# Mutating a minibinder against a bacterial TNase-like protein

The target was a bacterial TNase-like domain-containing protein.

Target sequence: MTNRSGVLISVFLAALLTACSAQSETDRPHTGTDTIAGVASVVDGDTIEIHGQRIRLSGYDTPERGARCGSVNVYQKAALALSDFMGKRTVTCTVTDTDRWNRLVATCSVGGTDLGDHMVQEGWGRDWPQYSQGRYAKEEADARAARAGIWSLECPDDLWGERTYD

Starting binder sequence: SIIEALEDRGFRVRFLDEDDDEIDDIDDLEAGSVVILEEDDRLYVFRMQPDDTIDDVLDFMRDIDDR

Co-folded model of the target and the binder:
Amino acid sequence: MTNRSGVLISVFLAALLTACSAQSETDRPHTGTDTIAGVASVVDGDTIEIHGQRIRLSGYDTPERGARCGSVNVYQKAALALSDFMGKRTVTCTVTDTDRWNRLVATCSVGGTDLGDHMVQEGWGRDWPQYSQGRYAKEEADARAARAGIWSLECPDDLWGERTYD
Amino acid sequence: SIIEALEDRGFRVRFLDEDDDEIDDIDDLEAGSVVILEEDDRLYVFRMQPDDTIDDVLDFMRDIDDR
Repeated sequence: MTNRSGVLISVFLAALLTACSAQSETDRPHTGTDTIAGVASVVDGDTIEIHGQRIRLSGYDTPERGARCGSVNVYQKAALALSDFMGKRTVTCTVTDTDRWNRLVATCSVGGTDLGDHMVQEGWGRDWPQYSQGRYAKEEADARAARAGIWSLECPDDLWGERTYD
Repeated sequence: SIIEALEDRGFRVRFLDEDDDEIDDIDDLEAGSVVILEEDDRLYVFRMQPDDTIDDVLDFMRDIDDR
């Protein structure tokens, strides 16, 4: 009873390949189940509230309280830029986490535009690669090249606290 | 008043025109004016739209006071 070529050819390799492909695709998390939506209040340039629930906008930073570039209150300017962009429209958020301060961590959009895309593109925020994996890096580069917002101002060297994740 | 209630909680209440100049009287707010409520590490902002009234500003302040 030799067992050589004939057996191994029916080889079932196609089944293996098919299974691998299917399993890869089904492992992706389903983010649509963790959604919050509503008209938002701005807390600061990277934090909003919807129905009293505080939400940290994931993946970018804005100037912290008290931040100034010369006479320009960039903390206030960033908050105003976010407020103006959202307006009274419904903000839709996909929640990915809750942080140690009991804020939801989320990616949010209005009118199909990501809030982080807007804030970073207009020069009121910067990409935070550790959390974003470069999500807003292009928008930041564009804002710097255009000298948008903060990039047009004379700011202190430590404006962004580049080593800070808080 | 709602302004006094917010101030008693430690909020600083500010009104600005479109040029970021201070407005002293809530009754002088108009479209493009900004309401800012600042407390510790929080800054709540509201810019008046053309169809907003003073009642909409008061509702914003009451909503923040309820949090």

All structures and mutation effects described here were computed rather than measured.

## Round 1: valine 45 to isoleucine

The binder with valine 45 to isoleucine was predicted to bind about as well as the starting design, which was kept. On the binder's third strand, Val45 had rested against the target's Val42 and Leu80, whereas the larger isoleucine met Leu80 and Ser83. Elsewhere a salt bridge formed and other contacts disappeared, so gains and losses may have cancelled.

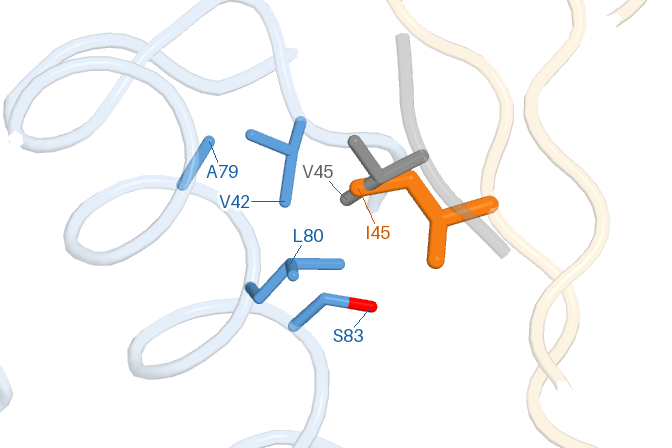
Valine 45 to isoleucine, with the old side chain in gray, the new one in orange and target Val42, Ala79, Leu80 and Ser83 in blue. Throughout, dashed lines are the polar contacts of just the one model drawn; the text follows the consensus of the predictions, so the two can differ.

## Round 2: aspartate 41 to leucine

The aspartate 41 to leucine mutation was neutral for predicted affinity and was not retained. This binder loop residue only grazed the target's Arg65 and Tyr75. Leucine also brushed target Val43 and Asp44, but probably buried too little of its hydrophobic surface to matter.

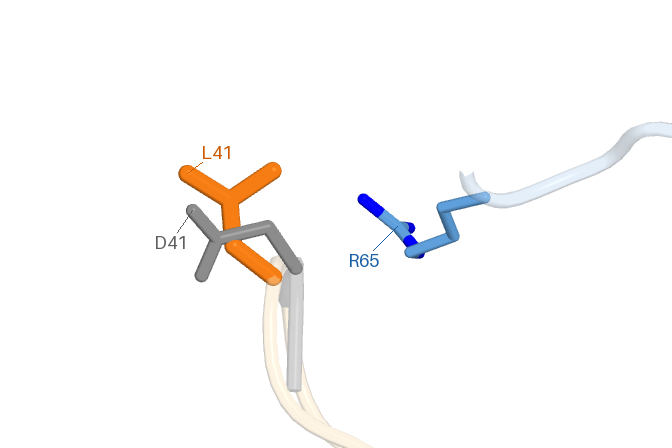
Aspartate 41 to leucine, beside target Arg65.

## Round 3: aspartate 40 to arginine

With aspartate 40 changed to arginine, the binder was expected to bind about equally well, so aspartate stayed. Both versions of this loop residue made a backbone hydrogen bond to the target's Arg65. Such bonds can survive a change of side chain, which may explain why reversing the charge was tolerated.

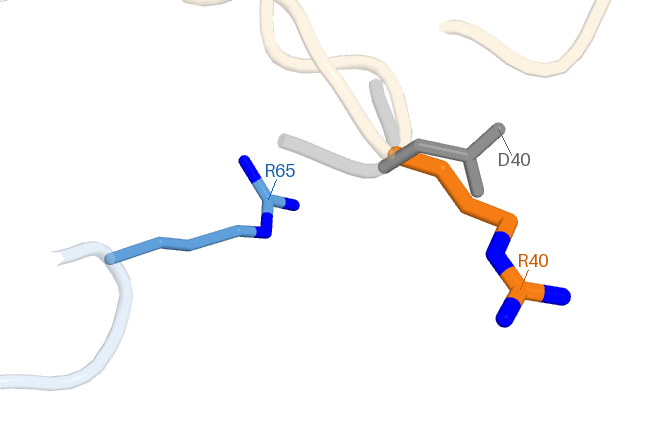
Aspartate 40 to arginine, beside target Arg65.

## Round 4: arginine 42 to isoleucine and leucine 43 to threonine

Together, arginine 42 to isoleucine and leucine 43 to threonine were a predicted loss for binding and were dropped. On the binder's third strand, Arg42 had lain against target Val43, while Leu43 paired backbones with that valine and touched target Tyr75. The variant could not be placed reliably. Small, polar threonine may suit the tyrosine ring poorly, but either mutation could have been responsible.

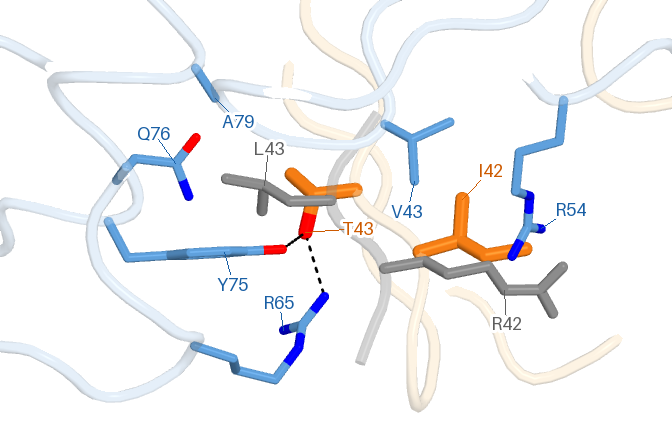
Arginine 42 to isoleucine and leucine 43 to threonine, among target residues including Val43, Arg54 and Tyr75.

## Round 5: arginine 47 to tyrosine and aspartate 52 to valine

The prediction placed arginine 47 to tyrosine with aspartate 52 to valine below the starting design, which remained the best design so far. The binder's Arg47, on the third strand, and Asp52, in a loop, had formed salt bridges with target Asp84 and Lys88, respectively. Uncharged replacements cannot make those pairs, a plausible cost, although the variant's binding geometry was uncertain.

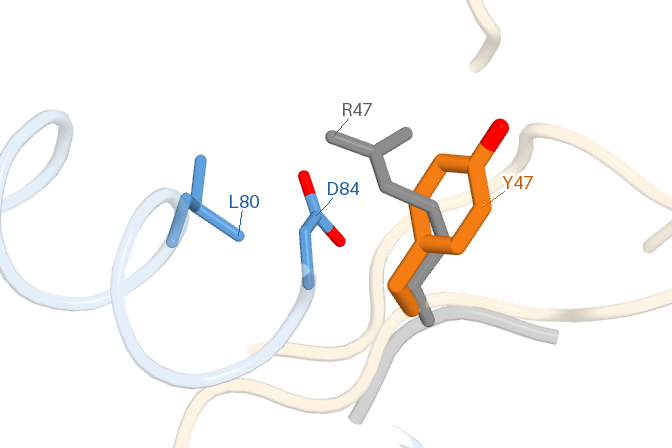
Arginine 47 to tyrosine, overlaid on the earlier design's pose near target Leu80 and Asp84.

## Round 6: aspartate 20 to glutamate and arginine 42 to glycine

The form with aspartate 20 to glutamate and arginine 42 to glycine performed better in the prediction than the starting design, and both mutations were carried forward. In a binder loop, Glu20 preserved the salt bridge to target Lys77. Gly42 gave up close contact with target Val43 but removed a positive charge near target Arg54, which now paired with binder Glu39. Relief of repulsion was a likely explanation, though neither mutation was tested alone.

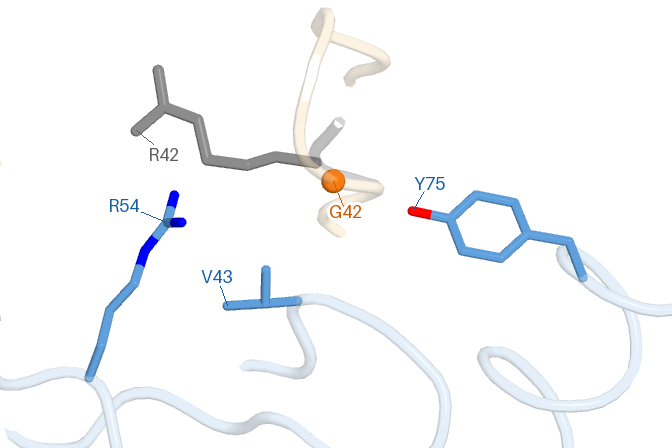
Arginine 42 to glycine, near target Val43, Arg54 and Tyr75.

## Round 7: glutamate 38 to asparagine and arginine 47 to lysine

The binder with glutamate 38 to asparagine and arginine 47 to lysine was predicted to be far weaker than the best design so far and was discarded. Binder Glu38, on the second strand, had formed a salt bridge with target Arg65, as binder Arg47 had with target Asp84. Lysine keeps its predecessor's charge and asparagine does not, casting suspicion on position 38, but no dependable structure emerged to check this.

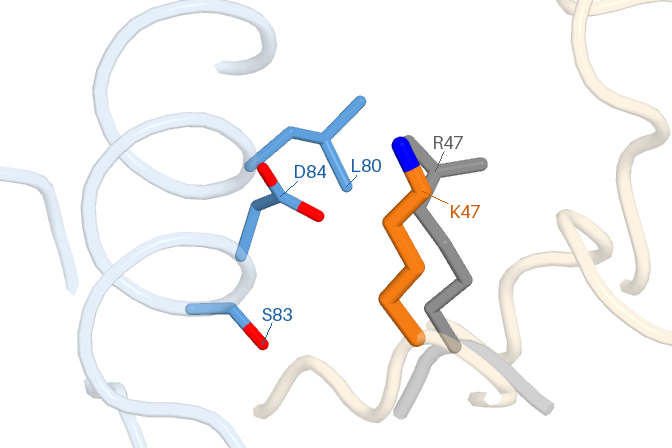
Arginine 47 to lysine, near target Leu80, Ser83 and Asp84.

## Round 8: tyrosine 44 to glutamine and arginine 47 to lysine

Mutating tyrosine 44 to glutamine and arginine 47 to lysine reduced predicted affinity, and neither was kept. On the binder's third strand, Tyr44 had covered target Val43 and hydrogen-bonded to target Glu49 and Arg54. Glutamine bonded to target Ser41 and Glu49 but lost the valine contact, and binder Val34 left target Leu80. Since Lys47 still paired with target Asp84, poorer nonpolar packing may have been the cost.

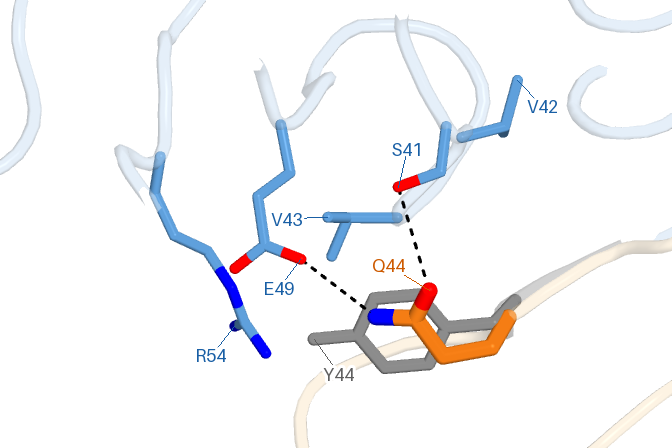
Tyrosine 44 to glutamine, near target Ser41, Val43, Glu49 and Arg54.

## Round 9: arginine 47 to proline and aspartate 63 to arginine

With arginine 47 changed to proline and aspartate 63 to arginine, the binder was expected to bind worse, so both were set aside. Proline touched target Ser83 but lost the salt bridge to target Asp84, and its ring generally suits strands poorly. On the binder's second helix, Arg63 turned a faint contact with target Ser41 into a hydrogen bond, apparently without making up the difference.

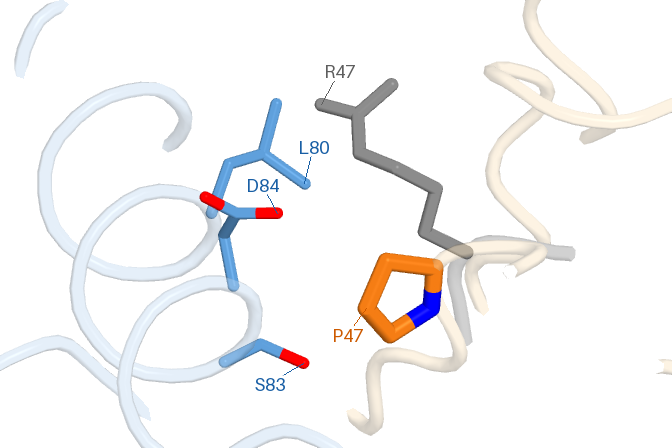
Arginine 47 to proline, near target Leu80, Ser83 and Asp84.

## Round 10: aspartate 40 to glutamate and aspartate 41 to serine

Aspartate 40 to glutamate with aspartate 41 to serine amounted to a non-event for predicted binding, and both aspartates stayed. Binder Glu40 kept the backbone hydrogen bond to target Arg65, while Ser41 replaced a salt bridge to target Arg54 with a hydrogen bond. The loop thus held both partners, perhaps explaining its tolerance.

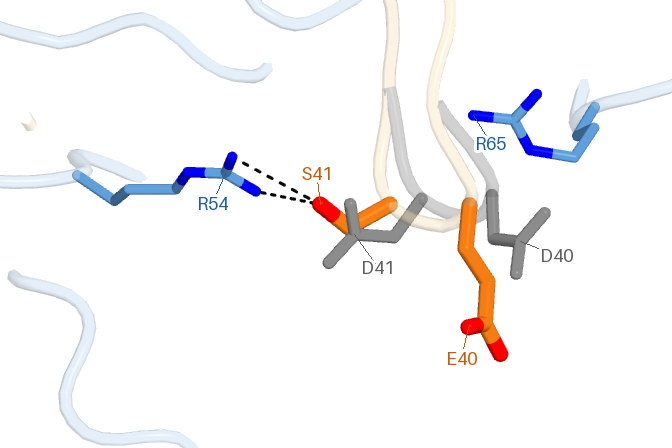
Aspartate 40 to glutamate and aspartate 41 to serine, beside target Arg54 and Arg65.

## Round 11: arginine 12 to glutamate

The prediction put arginine 12 to glutamate level with the best design so far, which stood unchanged. Neither side chain at this site on the binder's first strand touched the target consistently. Elsewhere, binder Arg67 gained a hydrogen bond to target Ser41, and binder Asp40 lost its backbone bond to target Arg65.

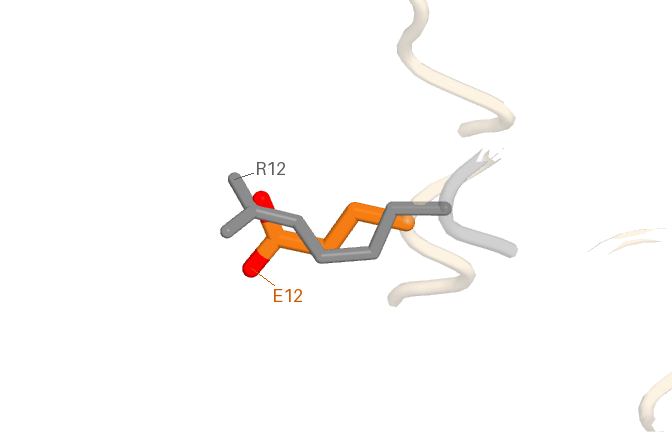
Arginine 12 to glutamate, with no target residue near enough to draw.

## Round 12: tyrosine 44 to histidine and valine 45 to isoleucine

The form with tyrosine 44 to histidine and valine 45 to isoleucine was predicted to outperform the best design so far and replaced it. Histidine made no steady contact, surrendering tyrosine's interactions with target Val43, Glu49 and Arg54. Where valine had met target Val42 and Leu80, isoleucine lay along the target helix at Ala79, Leu80 and Ser83. Binder Asp40 gained a salt bridge to target Arg65, while binder Glu39 lost its own to target Arg54.

Fuller packing against the helix may have helped, yet isoleucine alone had been neutral in the starting design. The gain therefore could not be assigned to either mutation.

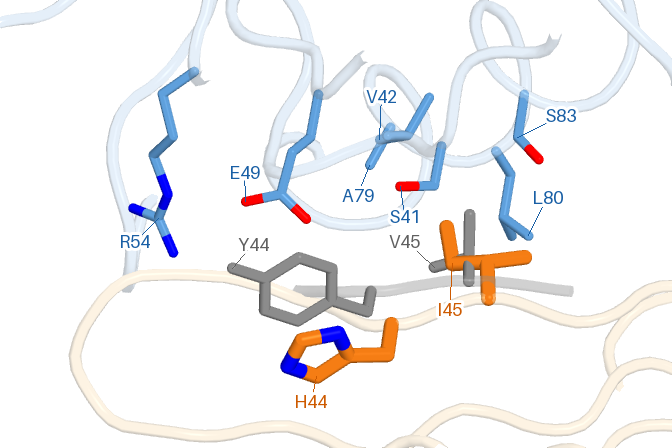
Tyrosine 44 to histidine and valine 45 to isoleucine, among target residues including Val42, Glu49, Ala79, Leu80 and Ser83.

## Round 13: arginine 12 to glutamate

The binder with arginine 12 to glutamate was this time predicted to be far stronger than the best design so far, and the mutation was adopted. Arg12 had made no steady contact, and Glu12 only skimmed target Arg65, but binder Glu38 now settled against target Arg65 and Tyr75. Extra negative charge near that arginine may have helped, although the contacts did not fully explain so large a gain. The same mutation had been neutral in round 11, so its value depended on the surrounding sequence.

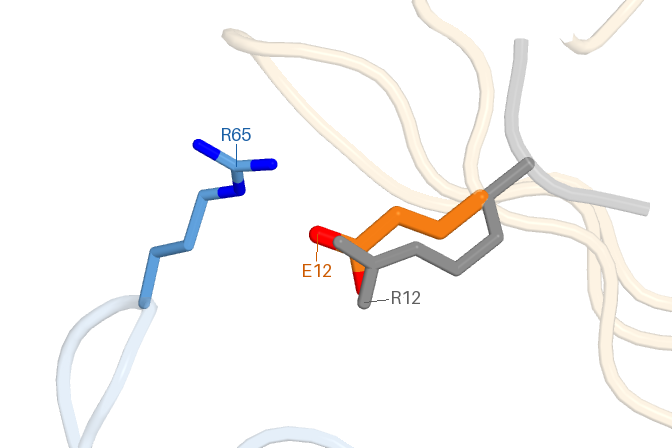
Arginine 12 to glutamate, near target Arg65.

## Round 14: isoleucine 36 to lysine

The isoleucine 36 to lysine mutation sharply reduced predicted affinity and was rejected. On the binder's second strand, Ile36 had pressed against target Leu80, whereas lysine hydrogen-bonded to target Gln76. The binder shifted, its Arg14 losing a hydrogen bond to that glutamine and its Glu20 losing contact with that leucine. A charged group was probably a poor substitute on this hydrophobic patch, despite new contacts elsewhere.

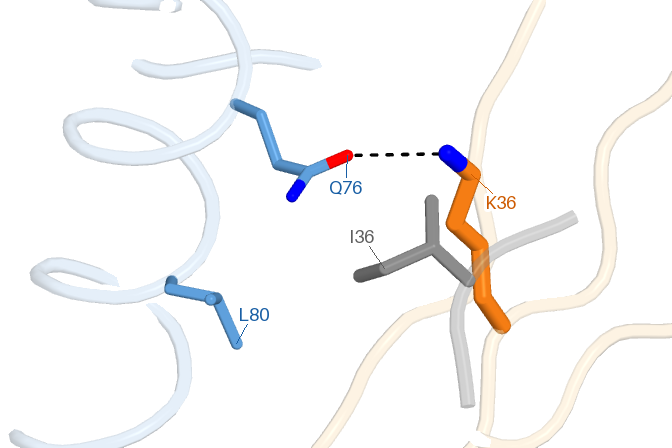
Isoleucine 36 to lysine, near target Gln76 and Leu80.

## Round 15: aspartate 40 to histidine

With aspartate 40 changed to histidine, the binder was expected to bind about as well, and aspartate remained. Histidine only brushed target Arg65, forfeiting the salt bridge, while binder Arg67 gained one with target Glu49. Either the lost bridge contributed little or the new one offset it.

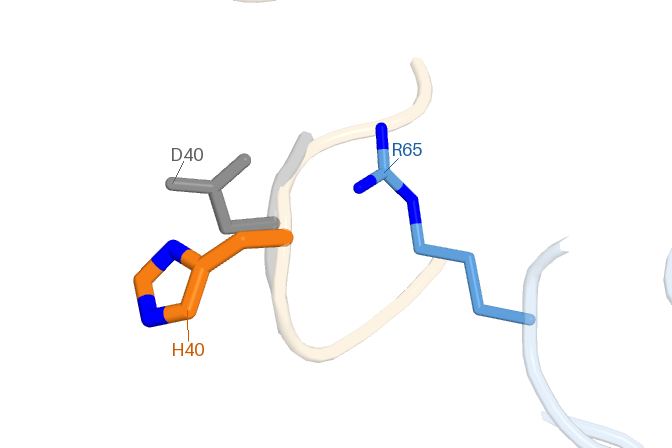
Aspartate 40 to histidine, beside target Arg65.

## Round 16: leucine 16 to valine and glycine 42 to glutamine

Leucine 16 to valine with glycine 42 to glutamine was a large predicted loss for binding, and neither was kept. On the binder's first strand, the shorter valine lost leucine's light contact with target Gln76 and Leu80. Glutamine lay closer against target Val43 than glycine had and hydrogen-bonded to target Arg54, yet binder Ile36 and Glu38 lost their packing with target Leu80 and Tyr75, respectively. Bulk at position 42 may have disturbed the fit, though valine could also have contributed.

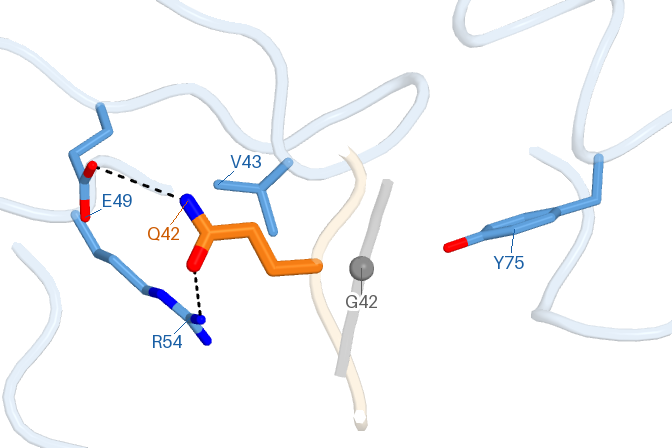
Glycine 42 to glutamine, near target Val43, Glu49, Arg54 and Tyr75.

## The final design

The best design overall came from round 13 and was predicted to bind far better than the start, with a confidently modelled interface. It carried arginine 12 to glutamate, aspartate 20 to glutamate, arginine 42 to glycine, tyrosine 44 to histidine and valine 45 to isoleucine.

Final binder sequence: SIIEALEDRGFEVRFLDEDEDEIDDIDDLEAGSVVILEEDDGLHIFRMQPDDTIDDVLDFMRDIDDR

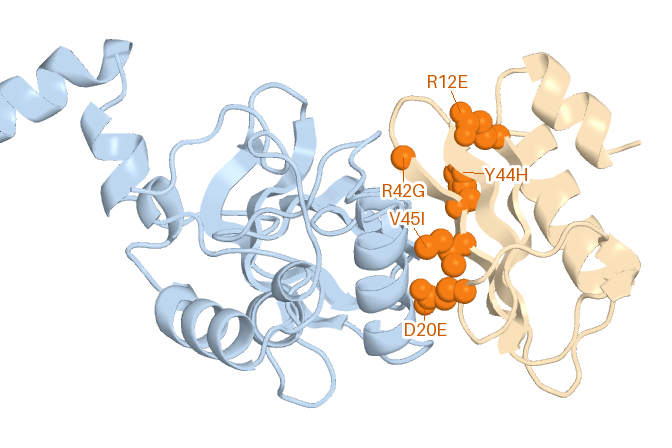
The final complex, with the target in pale blue, the binder in pale orange and side chains that differ from the start as orange spheres.

## What this target wants from a binder

The predictions favored a hydrophobic center, with binder Ile36 and Ile45 against target Leu80 and its surroundings, and binder Leu43 against target Tyr75 while pairing backbones with target Val43. Around it they favored complementary polar groups: binder Glu38 for target Arg65, Glu20 for target Lys77, Arg47 for target Asp84 and Arg14 for target Gln76. The preferred binder also had glycine at 42 and glutamate at 12, the latter helping only once His44 and Ile45 were present. Binder loop positions 40 and 41 tolerated varied side chains.

The predictions argued most directly against lysine at binder position 36. They also disfavored variants that put a larger residue at 42, removed the charge at 38 or replaced Leu43 or Arg47, although those lessons came from paired mutations and were less certain.